# Substitutions in a minibinder against the Sphingomonas copper(I)-binding protein

The target was the copper(I)-binding protein from Sphingomonas.

Target sequence: MGMPAKGSIGGAAAALALMLGACSAPPKLSVDNAWVRLSAVPNGPAAAYFTLHGGRTDATLISVSADVAVRSEMHESMTGARGMSGMHPLDRVVVPAEGDVAFAPGGRHVMLFNVNPGIRPGGHRVLLTLTFADGRRLQRNATVLGAGDEAAE

Starting minibinder sequence: NRLLRFFYELQFDMYDGEGPGVARQFYEFIEQFPEEAVEPLERAYREIVRAREALKRAPRRARRRIRRRIKRLIRKFFRVVVKFIEIMERRRR

In silico complex, binder last:
Amino acid sequence: MGMPAKGSIGGAAAALALMLGACSAPPKLSVDNAWVRLSAVPNGPAAAYFTLHGGRTDATLISVSADVAVRSEMHESMTGARGMSGMHPLDRVVVPAEGDVAFAPGGRHVMLFNVNPGIRPGGHRVLLTLTFADGRRLQRNATVLGAGDEAAE
Amino acid sequence: NRLLRFFYELQFDMYDGEGPGVARQFYEFIEQFPEEAVEPLERAYREIVRAREALKRAPRRARRRIRRRIKRLIRKFFRVVVKFIEIMERRRR
């Protein structure tokens, strides 16, 4: 009886397979490239760095904490002599949809205060917890670098 | 203490920042103070810069020793920073 099913089924199956293969996951808010630079000075603060990747919507980072530190602050690095007098905490950082925001040397960083003195480079990781205004949280293990260690970037 | 925070920030940039930018920050900062007060800071800073350059050229087997030296030099630098801050605080009196 009719012969149309042969051509129609083959075409539809091929189109469906191509659509499945072309689908990609939507962008998700994420963090990577995380590390912590320890101070050479006893009781000195540490610095944390990382890269944020925006998801489908804007997100606002409001705090970063570390499992080995009592207190933390988001800061922006100094630019010249004015930077010393104008070094200010950042209360929030917007991560644009599908955009990247770096916490990198020479720019934004997280100062970590009262860091556990037992933390050592080479074997330890620091768990960073990034908290956003809408209640979302990201966690990322950061590699630990001591004074003089080469950065992994 | 605002002076101490500058030097903590500089420490992080000395390892992870761009060399010319870090040097500019340091020299612009010390320009604000009497040369005799900052000369020990500059000397200690130069030791760190030389050690970082040596690290870049070092074979893999020597890098751990050079990194330990840089750590010691930064600790020395911060001892000089403490003395510098004490001198500056006395001059404000």

All structures and binding outcomes described here were predicted by computation, and none was measured.

## 1. Gly21Glu

The first candidate carried Gly21Glu in binder helix 2, where the glycine had no stable contact with the target. Predicted binding was enhanced. Glu21 rested against target Thr79, and binder Phe7 gained a contact with target Val41. The longer side chain probably helped by reaching the target, and may also have steadied the helix. This candidate became the incumbent.

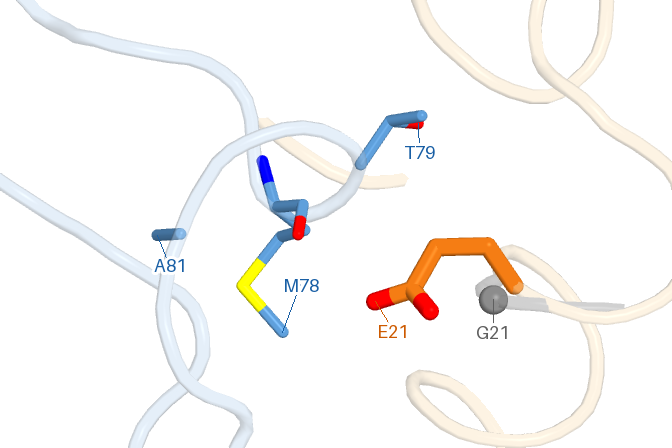
Gly21Glu, with the old binder superposed on the new pose, the old residue in gray, the new in orange, and target Met78, Thr79 and Ala81 in blue. The close-ups each come from a single predicted structure, whose polar contacts are dashed; the text follows the consensus of the predictions, so the two can differ.

## 2. Gln11His

Binder Gln11, in helix 1, lay against target Ser39 and hydrogen-bonded to both that residue and the Ala40 backbone. Gln11His seemed to leave predicted affinity about where it was. Histidine gave up Ser39 but kept the backbone bond and packed against Ala40, apparently an even exchange. The incumbent was retained.

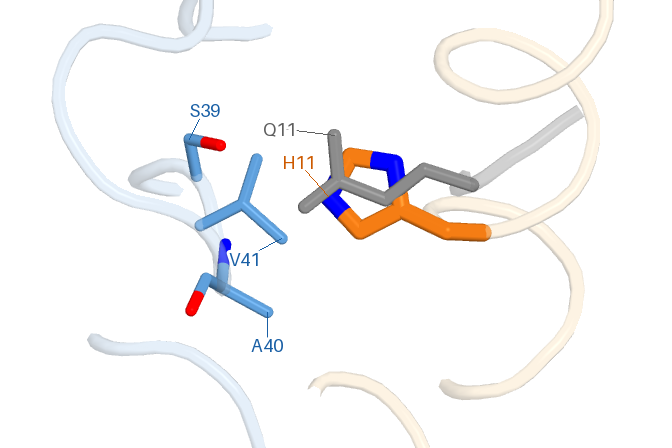
Gln11His beside target Ser39, Ala40 and Val41.

## 3. Phe7Tyr

Phe7Tyr added a hydroxyl to the helix 1 ring that touched target Val41. In silico, it lowered affinity sharply and was set aside. The complex could not be modelled reliably, so the cause remained uncertain, although a polar group may have been poorly tolerated beside the nonpolar valine.

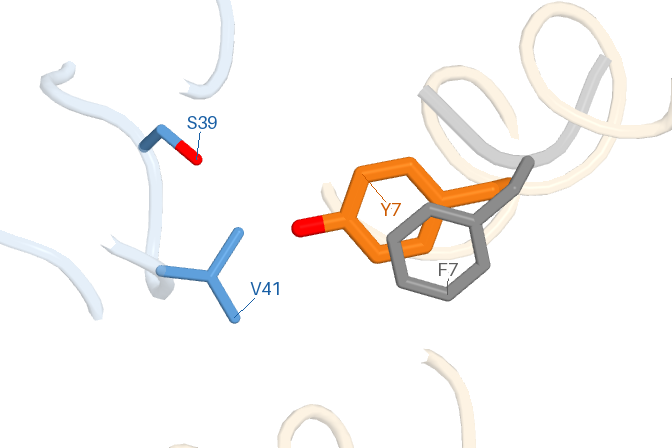
Phe7Tyr with target Ser39 and Val41.

## 4. Tyr15Leu

Binder Tyr15, in helix 1, contacted target Arg37, Ala147 and Gly148. Tyr15Leu was predicted to be a strongly affinity-enhancing change and was carried forward.

Leucine kept the contacts with Arg37 and Ala147, while binder Gln11 and Arg63 gained packing against target Ala40 and Glu150, respectively. Binder Arg67 exchanged its salt bridge with target Glu150 for a hydrogen bond to the Asp149 backbone. The smaller hydrophobic side chain plausibly let helices 1 and 4 settle better against these target loops.

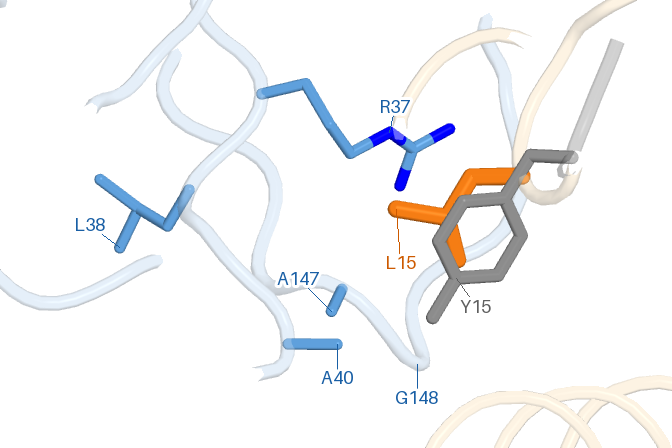
Tyr15Leu among target Arg37, Ala40, Ala147 and Gly148.

## 5. Phe12Pro

This candidate carried Phe12Pro, replacing a helix 1 ring that lay across target Arg37, Ser39, Ala46, Ala47 and Met111. Computed binding was greatly diminished, and the incumbent stood. No trustworthy pose emerged. Proline both removes a broad hydrophobic surface and interrupts helical hydrogen bonding, and either effect could have been responsible.

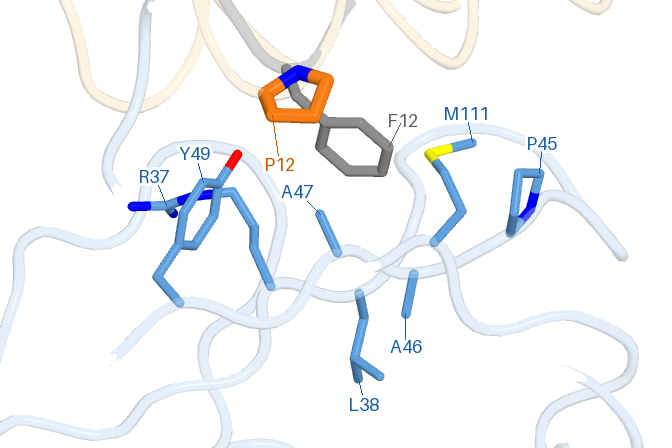
Phe12Pro with nearby target residues including Arg37, Ala46, Ala47 and Met111.

## 6. Gly19Asp

Binder Gly19, in helix 2, made no persistent contact with the target. Gly19Asp appeared to leave predicted affinity higher, and the candidate became the incumbent.

Asp19 had no stable partner either, so its own contacts did not explain the gain. Elsewhere, binder Asp16 met target Trp35, and binder Arg67 returned from the target Asp149 backbone to its salt bridge with Glu150. Binder Arg5 and Gln11 lost their respective packing against target Met87 and Ala40. An indirect effect on backbone conformation or charge was possible.

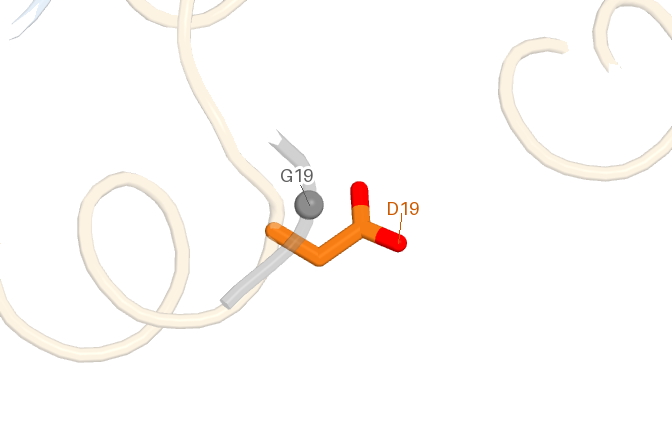
Gly19Asp, with no target residue near enough to be drawn.

## 7. Arg64Lys

Binder Arg64, in helix 4, only grazed target Gly148. In silico, Arg64Lys did not appreciably alter affinity, and it was not adopted. Lysine brushed target Gly148 and Glu150, while the salt bridge between binder Arg67 and target Glu150 disappeared. Either basic residue seemed acceptable at this edge, and that bridge appeared dispensable.

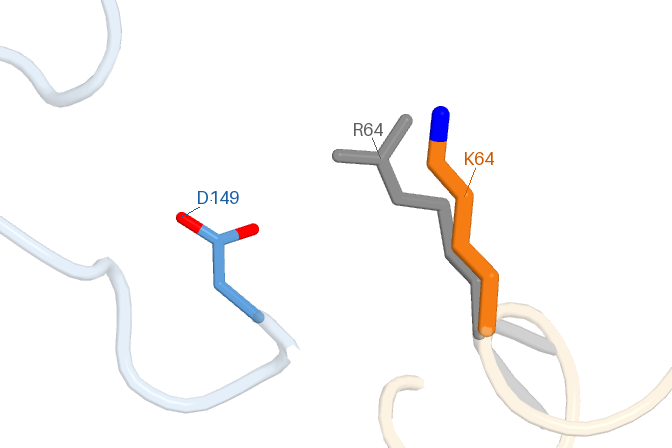
Arg64Lys near target Asp149.

## 8. Glu28Lys

Glu28Lys reversed the charge of a helix 2 residue in marginal contact with target Met84. The variant was modelled as affinity-neutral, leaving the incumbent in place. Lys28 hydrogen-bonded to the Met84 backbone, but binder Asp13 lost its bond to the backbone of target Gly106. The gain and loss may have cancelled.

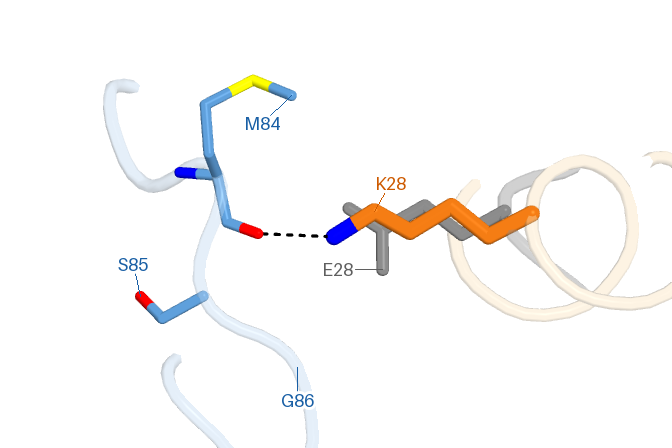
Glu28Lys alongside target Met84, Ser85 and Gly86.

## 9. Arg68Met

Arg68Met was examined next, at a helix 4 position that scarcely reached target Gly148. Predicted binding was essentially unaffected, and the substitution was not kept. Methionine did pack against Gly148, but a loop glycine presumably offered too little surface to matter.

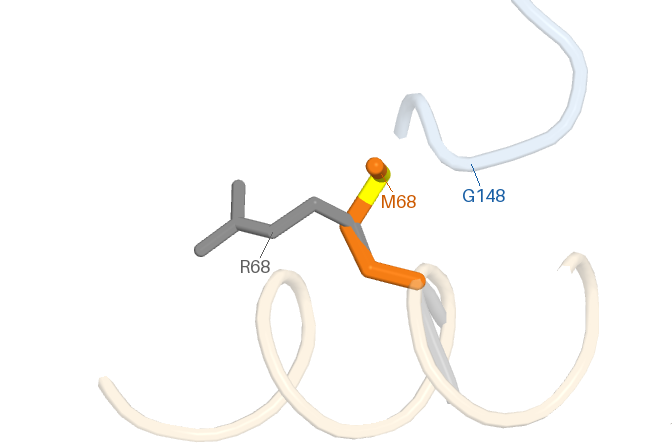
Arg68Met next to target Gly148.

## 10. Gln11Glu

Gln11Glu put a carboxylate in place of the binder amide that hydrogen-bonded to target Ser39 and the Ala40 backbone. Computed affinity seemed to stay where it was, and the incumbent remained. Glutamate preserved both bonds in the model, and binder Arg75 gained a contact with target Pro42. Similar shape and polarity probably mattered more here than charge.

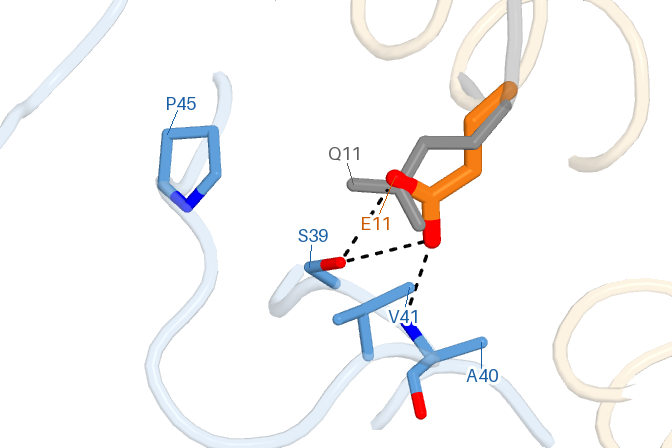
Gln11Glu with target Ser39, Ala40, Val41 and Pro45.

## 11. Arg75Phe

Binder Arg75, in helix 4, hydrogen-bonded to the backbone of target Ala40. In silico, Arg75Phe made little difference to affinity and was not carried forward. The ring instead lay against target Val41 and Pro42, while binder Phe12 lost contact with target Pro45. The new nonpolar packing may have roughly repaid these losses.

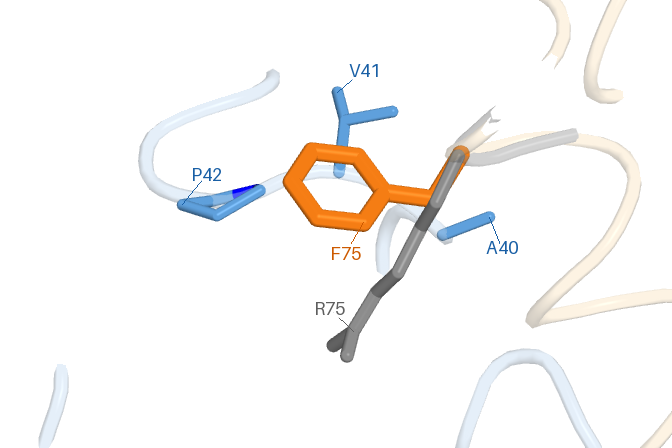
Arg75Phe beside target Ala40, Val41 and Pro42.

## 12. Gln11Ile

Gln11Ile placed a branched, nonpolar side chain where the binder's glutamine bonded to target Ser39 and Ala40. It was predicted to be a strongly affinity-reducing change and was rejected.

Ile11 made no lasting contact. Binder Phe7, Phe12 and Leu15 lost contact with target Val41, Ser39 and Ala147, respectively. New contacts from binder Tyr8, Asp13 and Leu55 to target Val41, Ser77 and Glu150 evidently did not compensate. Glutamine, histidine and glutamate had all bonded to the Ala40 backbone, suggesting that this polar link helped to seat helix 1.

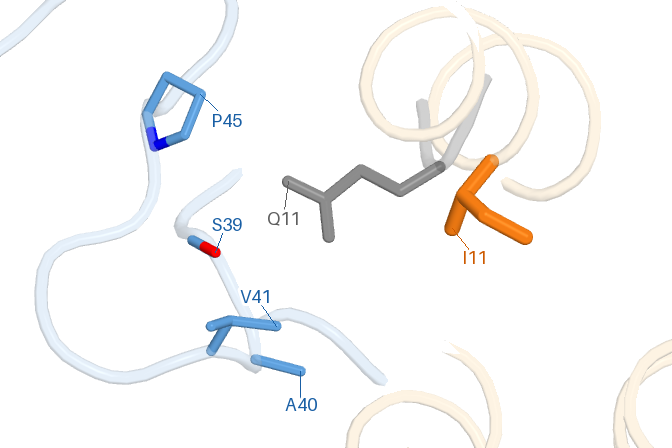
Gln11Ile near target Ser39, Ala40, Val41 and Pro45.

## 13. Arg5Gly

Arg5Gly removed a helix 1 side chain that formed a salt bridge with target Glu73 but also lay close to target Arg71. Modelled binding was largely unaffected, and the incumbent was kept. Glycine had no consistent contact with the target. Losing an attraction together with a repulsion probably left little net change.

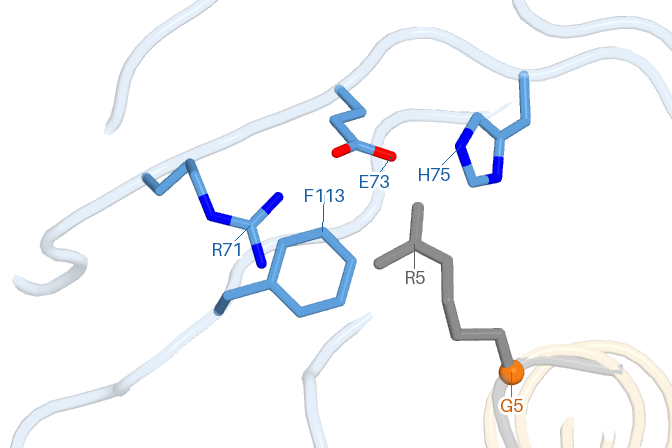
Arg5Gly with target Arg71, Glu73, His75 and Phe113.

## 14. Leu15Tyr

Leu15Tyr restored the starting residue where the binder's leucine touched target Arg37 and Ala147. It appeared to leave predicted affinity far lower, so leucine stayed.

Tyrosine contacted target Arg37, Ala40, Ala147 and Gly148 and hydrogen-bonded to the Ala147 backbone. However, binder Phe12 lost target Ser39 and Pro45, and binder Arg63 no longer packed against target Glu150. Consistent with candidate 4, the larger ring seemed to make its contacts at the expense of the surrounding fit.

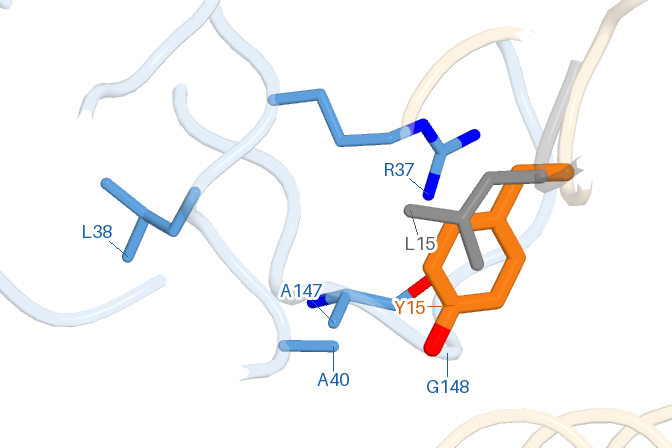
Leu15Tyr among target Arg37, Ala40, Ala147 and Gly148.

## 15. Glu9Met

Binder Glu9, in helix 1, hydrogen-bonded to His75 and His109 on the target's strands. In silico, Glu9Met lowered affinity markedly and was discarded. No dependable pose was obtained, but methionine's inability to replace a carboxylate as partner to the histidines was a likely cause.

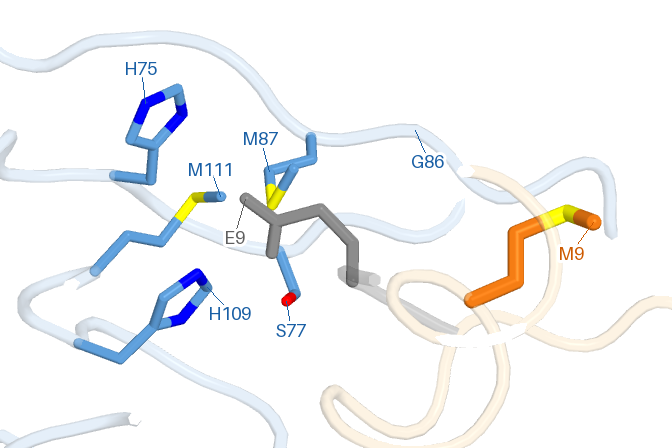
Glu9Met with nearby target residues including His75, Met87 and His109.

## The best design and what the predictions favored

The best design was Tyr15Leu+Gly19Asp+Gly21Glu, which was predicted to bind far better than the starting sequence, through a confidently modelled interface.

Final sequence: NRLLRFFYELQFDMLDGEDPEVARQFYEFIEQFPEEAVEPLERAYREIVRAREALKRAPRRARRRIRRRIKRLIRKFFRVVVKFIEIMERRRR

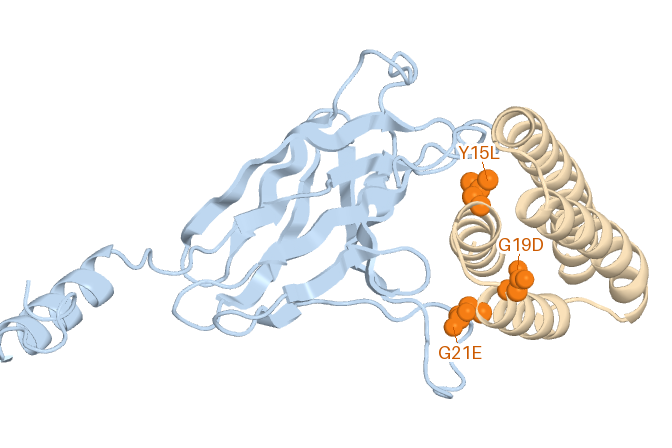
The final complex, with the target in pale blue, the binder in pale orange and the side chains that differ from the start as orange spheres.

The predictions favored an interface carried by binder helix 1. Its preferred nonpolar residues were phenylalanine at position 7 against target Val41, phenylalanine at position 12 over target Ala46, Ala47 and Met111, and leucine at position 15 against target Arg37 and Ala147. Its preferred polar residues were glutamate at position 9, facing target His75 and His109, and a side chain at position 11 able to hydrogen-bond to the target Ala40 backbone. In helix 2, Asp19 and Glu21 were favored over glycine, whereas the substitutions tried at binder positions 5, 28, 64, 68 and 75 made little difference.

The predictions argued against tyrosine at binder position 7 or 15, proline at position 12, and nonpolar replacements for the hydrogen-bonding residues at positions 9 and 11.